Designing a minibinder against chloramphenicol acetyltransferase

The target is chloramphenicol acetyltransferase, with this sequence: MNPFYSDAELRNLGFHTVGRNTRVSRKASFYGVSGSIGDGSRIDDFCIVKGRVEIGRNVHVAAFANVGGSASHRVVFEDCATLSTHISIFTCSADYRADALASPLVALELQHNIYGDVVLGRGIVIGAHTCLLPGASIGDGASVGANLVVHGKIEQGQVVASRNGVATVVGTRDAQAICALVERACAS

The binder starts from this sequence: MSLEELIKRKEEVEKEIEEELEKNPGIDPNLVFVIQNFYEQFVALAEEAKKAPPEEREMYLQGLEGIVQVLRSLLQYVRAINAANH

Predicted complex (target, then binder):
């Protein structure tokens, strides 16, 4: 049996635009997906993908990722974005401080949730076990280490690592050079 | 590492996280939601591991170990926030 979904099957899952030579594992799960997946992109085993998701070309979503788009907010992977295993992305979370219910099974007017798009720039790298909270963005060419919680903007080209559990800028990469490499990788 | 040992380690880190959260009622609610999501992911994946054929079980155990590592990282993050709020 082919371990990857066909183009037709991907369209039936909700990917309205499907690129060539995708490798989307049949062991990945999809819930209410709407969006696109570009040429050469991969989604490995045991990923969970929900809601609105826009995936560029040559993106790698490694095993055990949780890509949590929603109906109102999306996850965007620009070309050549590369994720290690166990990356979790949230575009919606409950506000546990609000005088409201937190169950997704009840009506929205009874809940108070926090929302925000999550955008992963061109040629970025994210290390294993890192979590991205609603509204997080990672600029083109940035390199994000493992075991981090990202809740804001990481600027293009920044190299960010964990320092006692806190995301800390420890260097830079040449974002313009990275984007040039992305253009070469994606040229036909 | 065995499934039983991973469950024990998850329960231990969960207890430590909850103790830290109790110290800081004002902590970012996004963080609390993310932590709860990982508890649920662990339980779901552990149930799949119990049903998996022996030849697939090691991959499930690696996934569960990864979740425990994420929870450890979240614990350190909460501790750092709490230390800043002394």
């Amino acid at each position: 049996m082919n371990p990857f979904y066909s183009d037709a099957e991907l369209r039936n899952l909700g990917f309205h635009t499907v690129g060539r030579n995708t490798r989307v594992s049949r062991k990945a799960s999809f819930y209410g997906v709407s969006g696109s997946i570009g040429d050469g992109s991969r989604i490995d085993d045991f990923c969970i993908v929900k809601g609105r998701v826009e995936i560029g070309r040559n993106v790698h979503v490694a095993a055990f990722a949780n890509v949590g788009g929603s109906a109102s907010h999306r996850v965007v992977f620009e070309d050549c974005a590369t994720l290690s295993t166990h990356i979790s992305i949230f575009t919606c979370s409950a506000d546990y401080r609000a005088d409201a219910l937190a169950s997704p099974l009840v009506a929205l007017e009874l809940q108070h949730n926090i929302y925000g798009d999550v955008v992963l720039g061109r040629g970025i790298v994210i290390g294993a076990h890192t979590c991205l909270l609603p509204g997080a963005s990672i600029g083109d060419g940035a390199s994000v280490g493992a075991n981090l919680v990202v809740h804001g903007k990481i600027e293009q080209g920044q190299v960010v690592a964990s320092r006692n559990g806190v995301a800390t800028v420890v260097g830079t990469r040449d974002a313009q050079a990275i984007c040039a490499l992305v253009e070469r990788a994606c040229a036909s | 590492m065995s499934l039983e040992e991973l469950i024990k380690r998850k329960e231990e880190v969960e207890k430590e996280i909850e103790e830290e959260l109790e110290k800081n009622p004002g902590i970012d609610p996004n963080l609390v939601f993310v932590i709860q999501n990982f508890y649920e992911q662990f339980v779901a994946l552990a149930e799949e591991a119990k049903k998996a054929p022996p030849e697939e079980r090691e991959m499930y155990l690696q996934g569960l170990e990864g979740i425990v590592q994420v929870l450890r990282s979240l614990l350190q993050y909460v501790r750092a926030i709490n230390a800043a709020n002394h």

Every structure and effect described here is a computed prediction, and none has been confirmed by experiment.

1. We begin with p.Gln36Lys+p.Gln62Glu+p.Ser73Asn, and the predicted effect is positive. The starting binder cannot be placed on the target with any confidence, whereas this mutant has a defined binding mode. On the binder's second helix, Lys36 lies against the target's Tyr96. On its third, Glu62 rests on the target's Phe64, while Asn73 hydrogen-bonds to the target's Asn147 and to the backbone of its His129. An amide reaches farther than serine's hydroxyl, which may help, but the three swaps arrive together and we cannot divide the credit here. All three are carried forward.

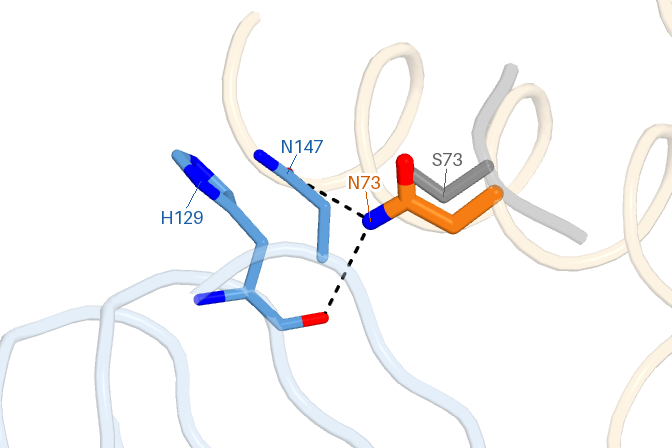
The binder's p.Ser73Asn swap beside target His129 and Asn147, with the old side chain in gray, the new one in orange and target residues in blue. Dashes in these pictures mark polar contacts in a single prediction; only those that persist from model to model count as bonds in the text.

2. The swap p.Glu62Pro is predicted to be deleterious. Where glutamate lay against the target's Phe64, proline only grazes that ring and the target's His86. The binder's Met59 also loses Phe64, and its Leu74 loses the target's Val149. Proline lacks the backbone NH that a helix uses for hydrogen bonding, so a distorted third helix could explain losses this far apart. We keep Glu62.

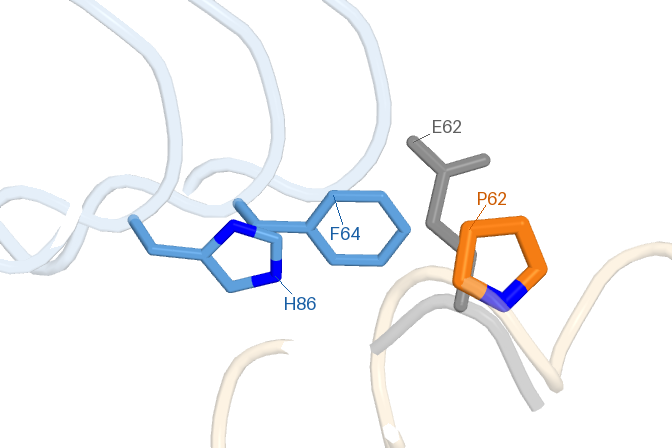
Binder p.Glu62Pro with target Phe64 and His86.

3. With p.Gly66Ser, predicted affinity falls sharply. The binder's Gly66, on the third helix, only brushes the target's His86 and His129, yet with serine there the model no longer finds a reliable binding mode. The likely reason is space: glycine lets the helix come close to the target, and even a small side chain may hold it off. Gly66 stays.

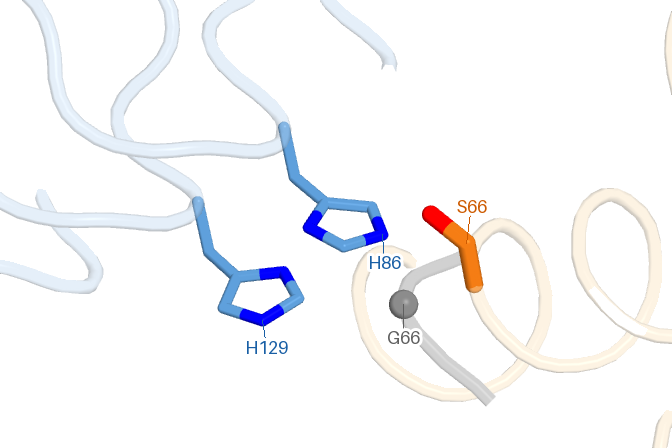
Binder p.Gly66Ser with target His86 and His129.

4. Next comes p.Asn30Asp, which is predicted to be neutral. Near the start of the binder's second helix, Asn30 hydrogen-bonds to the target's Ser93 and sits against its Ile114 and Pro134. Aspartate has nearly the same shape and does the same things, and its charge seems to matter little here. The best design so far keeps Asn30.

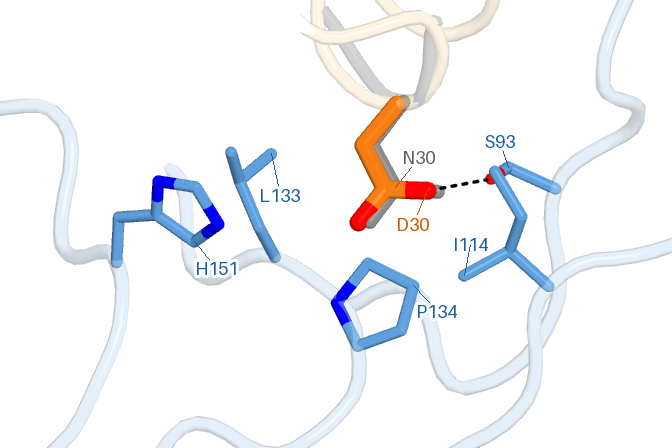
Binder p.Asn30Asp among target Ser93, Ile114, Leu133, Pro134 and His151.

5. For p.Leu74Arg, the predicted effect is negative. The binder's Leu74, on the third helix, makes a hydrophobic contact with the target's Val149, and with arginine the placement of the binder becomes uncertain. A long, charged side chain is presumably hard to accommodate against this nonpolar spot. We stay with leucine.

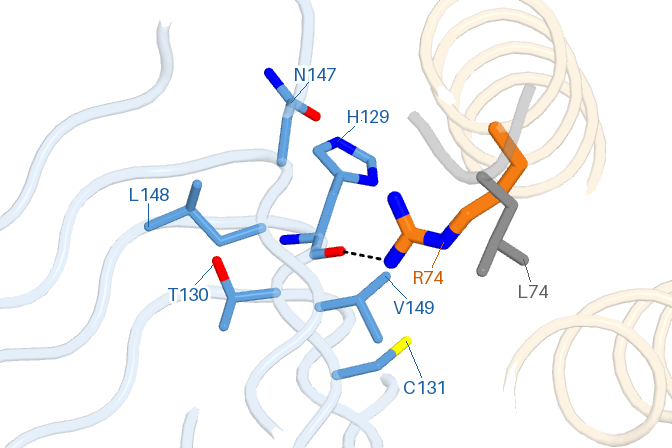
Binder p.Leu74Arg near target His129, Thr130, Cys131, Asn147, Leu148 and Val149.

6. Back at binder position 30, p.Asn30Ala is predicted to be beneficial. Alanine gives up the hydrogen bond to the target's Ser93 and the contact with its Pro134, keeping only Ile114, while the binder's Gln76 picks up the target's Gly165. So that hydrogen bond, which both asparagine and aspartate make, is dispensable. Perhaps a small, helix-favoring methyl group suits the nonpolar isoleucine better than a polar group that must shed water. Ala30 joins the best design so far.

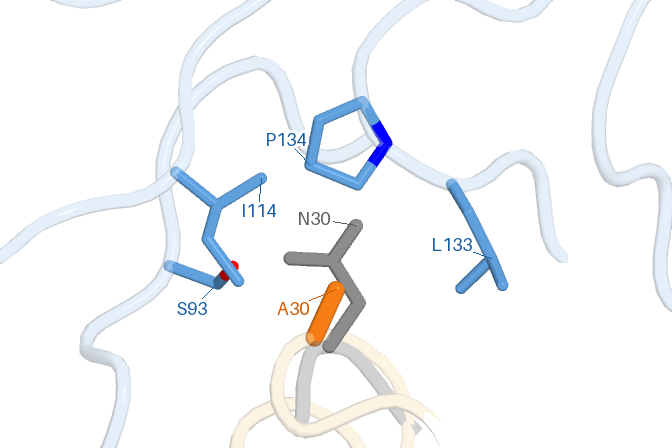
Binder p.Asn30Ala with target Ser93, Ile114, Leu133 and Pro134.

7. The mutant p.Lys36Arg+p.Phe38Ser+p.Tyr77Leu is predicted to be strongly deleterious. Beforehand, the binder's Lys36 lies on the target's Tyr96, its Phe38 on Ser88 and Phe90, and its Tyr77 on Val149. Afterward, no dependable complex emerges. Removing an aromatic ring from each contacting helix looks more disruptive than exchanging one positive side chain for another, but this mutant cannot tell us which swap is responsible. None is kept.

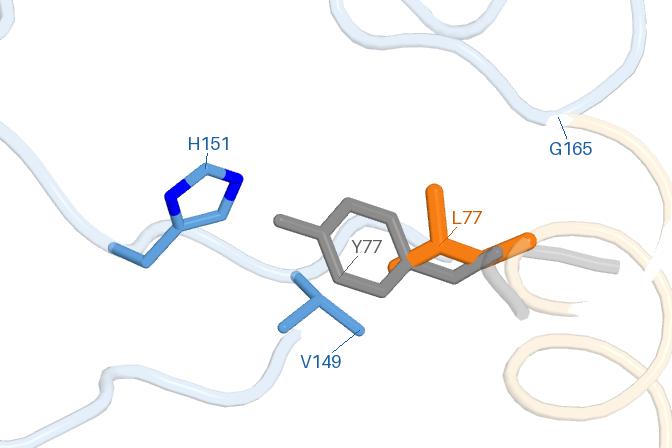
Binder p.Tyr77Leu with target Val149, His151 and Gly165.

8. Predicted affinity rises with p.Val70Phe. Valine, in the middle of the binder's third helix, reaches only the target's His129. Phenylalanine keeps that contact and extends to the target's His86, Ile87, Ser88 and Cys131, which suggests it fills space that valine leaves empty. Elsewhere, the binder's Asp28 now meets the target's His151, its Phe38 meets Cys131 and its Glu62 meets His86, although its Gln76 lets go of Gly165. We carry Phe70 forward.

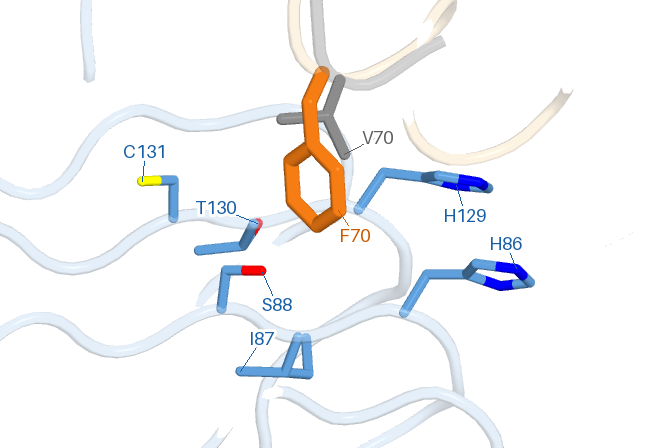
Binder p.Val70Phe among target His86, Ile87, Ser88, His129, Thr130 and Cys131.

9. One helical turn along, p.Leu74Phe has a negative predicted effect. Like leucine, phenylalanine touches the target's Val149, and it adds the target's Cys131, so the contacts do not explain the decline. One possibility is crowding, since the binder's Phe38 and Phe70 already lean on that cysteine. The best design so far retains Leu74.

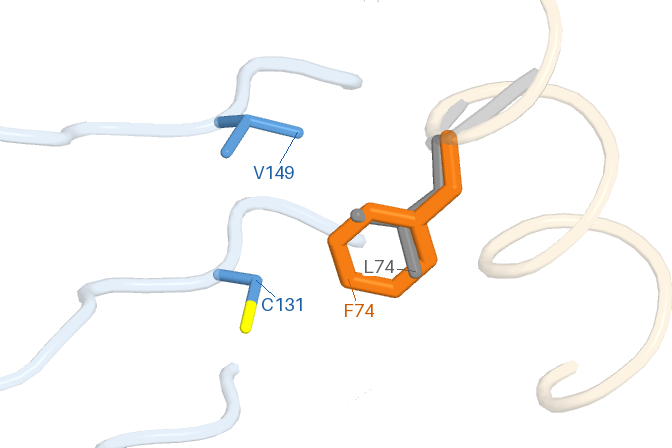
Binder p.Leu74Phe with target Cys131 and Val149.

10. When we make p.Phe33Glu, predicted affinity falls. On the binder's second helix, Phe33 spreads over the target's Ser93, Ala94 and Tyr96. Glutamate keeps the serine and alanine but loses the tyrosine. The binder's Lys36 also comes off Tyr96, and its Pro29 off the target's Asp95. The ring appears to hold this whole target loop against the helix, and a carboxylate near Asp95 may be unwelcome as well. Phe33 remains.

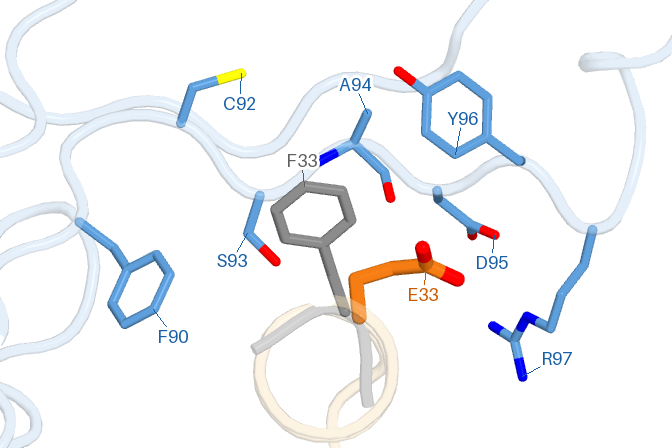
Binder p.Phe33Glu beside target Phe90, Cys92, Ser93, Ala94, Asp95, Tyr96 and Arg97.

11. The predicted effect of p.Phe38Asn is strongly negative. The binder's Phe38, also on the second helix, covers the target's Ser88, Phe90 and Cys131, and with asparagine the model cannot settle on a complex. Both small polar replacements, serine in mutant 7 and asparagine on its own here, go with the same collapse. We can infer that this patch needs a large hydrophobic partner, and we keep Phe38.

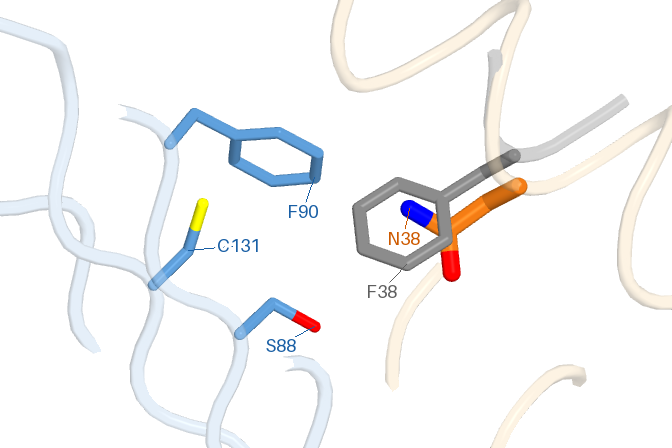
Binder p.Phe38Asn with target Ser88, Phe90 and Cys131.

12. For p.Val34Leu+p.Gln41His+p.Gly63Thr, predicted affinity drops steeply. In the best design so far, the binder's Val34 nestles against the target's Phe90 and Leu133, its Gln41 skims Asn66 and Phe90, and its Gly63 skims Phe64. The mutant has no trustworthy binding mode. Each swap puts a bulkier group close to the target, so overpacking is plausible, though we cannot pin it on any one position. All three are dropped.

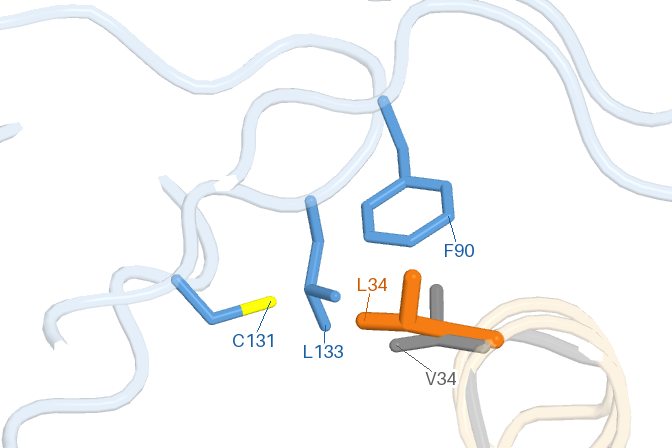
Binder p.Val34Leu, laid onto the earlier design's pose, with target Phe90, Cys131 and Leu133.

13. The swap p.Tyr77Glu is predicted to be highly deleterious. Toward the end of the binder's third helix, Tyr77 lies on the target's Val149 and hydrogen-bonds to its His151. With glutamate, the model loses confidence in the whole arrangement. Tyrosine offers a broad ring together with a polar tip, and neither glutamate nor the leucine of mutant 7 supplies both, which may be what this site requires. Tyr77 is retained.

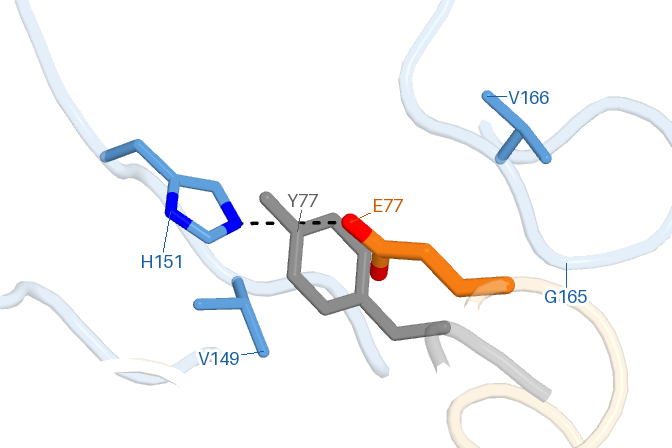
Binder p.Tyr77Glu with target Val149, His151, Gly165 and Val166.

14. With p.Asn73Ser, which restores the starting residue, the predicted effect is large and negative. The binder's Asn73 bridges the target's His129 backbone and Asn147 through hydrogen bonds, and with serine the complex is as uncertain as it was at the start. Serine is probably too short to span those partners. This isolates one swap from mutant 1 and shows that the modelled complex depends on it, without telling us what the other two contribute. Asn73 stays.

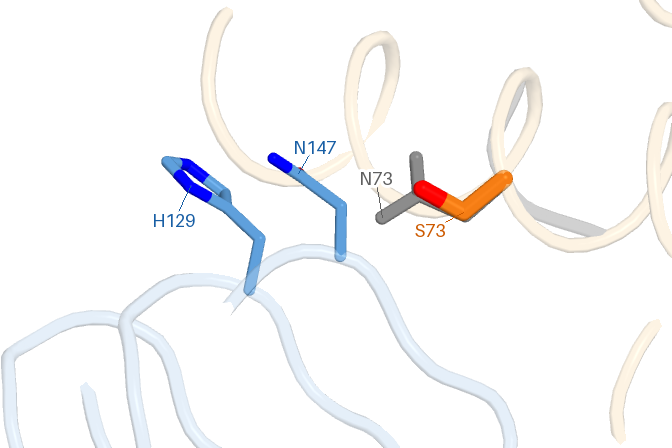
Binder p.Asn73Ser, laid onto the earlier design's pose, with target His129 and Asn147.

15. The swap p.Phe70His is predicted to be beneficial. Phenylalanine fills this site by packing alone. Histidine still lies against the target's His129 and Cys131, and although it gives up Ile87, it hydrogen-bonds to the target's Ser88 and to the backbones of His86 and His129. The binder's Glu62 also gains a hydrogen bond, involving backbone, with the target's His86. The progression from valine to phenylalanine to histidine suggests a pocket that has room for a ring and is lined with polar groups. His70 enters the best design so far.

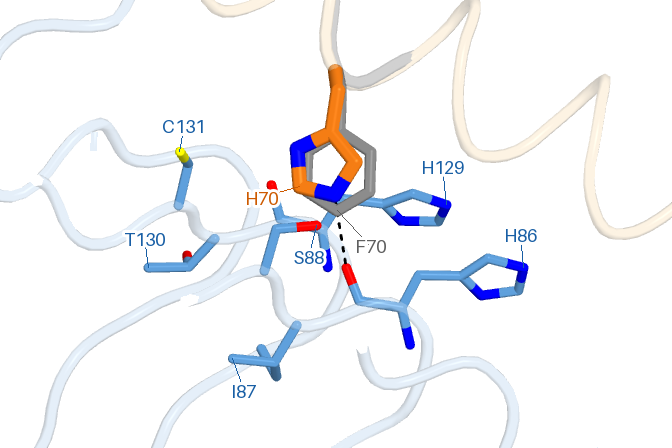
Binder p.Phe70His among target His86, Ile87, Ser88, His129, Thr130 and Cys131.

16. Next door, p.Gln69Val leaves predicted affinity essentially unchanged. The binder's Gln69 rests on the target's His129 and hydrogen-bonds to its Asn147. Valine keeps the first contact and loses the second, and the binder's Phe33 slips off the target's Ala94. The hydrogen bond seems to add little, perhaps because the binder's Asn73 already engages Asn147. With nothing gained, we keep Gln69.

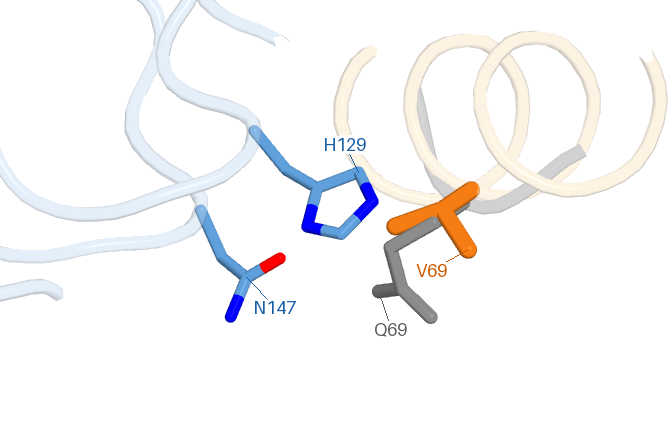
Binder p.Gln69Val with target His129 and Asn147.

17. The mutant p.Asp28Pro+p.Gln41Met+p.Leu74Phe is predicted to be neutral. In the loop before the binder's second helix, Asp28 hydrogen-bonds to the target's His151, whereas proline makes no lasting contact. Gln41 skims the target's Asn66 and Phe90, and methionine skims only Asn66. Phe74 keeps leucine's contact with the target's Val149 and adds Cys131 and Leu133. Meanwhile, the binder's Val34 gains the target's Ser93, its Pro29 loses Ile114, and its Tyr77 loses the hydrogen bond to His151. Gains and losses may cancel. Phe74 alone was unfavorable in mutant 9, but position 70 has changed since then and two other swaps accompany it, so we cannot say why it is tolerated here. None of the three is adopted.

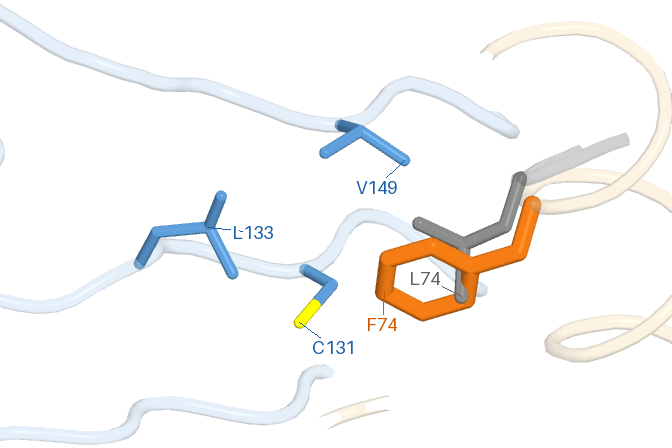
Binder p.Leu74Phe with target Cys131, Leu133 and Val149.

The best design overall is mutant 15, which differs from the start by p.Asn30Ala+p.Gln36Lys+p.Gln62Glu+p.Val70His+p.Ser73Asn. It is predicted to bind far better than the starting design, with a confidently modelled interface, and its sequence is: MSLEELIKRKEEVEKEIEEELEKNPGIDPALVFVIKNFYEQFVALAEEAKKAPPEEREMYLEGLEGIVQHLRNLLQYVRAINAANH

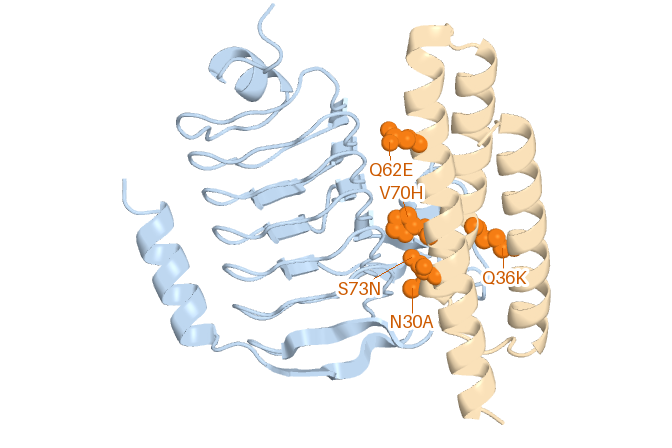
The whole final complex, with the target in pale blue, the binder in pale orange and side chains that differ from the start as orange spheres.

So what does this target want from a binder? The predictions favor two helices with different jobs. The binder's second helix supplies mostly nonpolar packing: an aromatic ring at 33 for the target's Cys92 to Tyr96 stretch, another at 38 for the target's Ser88, Phe90 and Cys131, and a small alanine at 30 against the target's Ile114. The binder's Val34 and Lys36 add to this face, though neither is tested alone.

On the binder's third helix, the predictions favor precisely placed polar groups: histidine at 70 for the pocket formed by the target's His86, Ser88 and His129, and asparagine at 73 for the target's His129 backbone and Asn147. Around them, they favor glycine at binder position 66, leucine at 74 against the target's Val149, and tyrosine at 77 for the target's Val149 and His151.

They disfavor proline at binder position 62, even a small side chain like serine at 66, a shorter one at 73, arginine at 74, and small polar or acidic replacements for the rings at 33, 38 and 77. Extra contacts alone are no guarantee, as phenylalanine at 74 shows. Nor is every hydrogen bond worth keeping: those from binder positions 30 and 69 can go without predicted cost, while the best predictions come with those from 70 and 73 in place.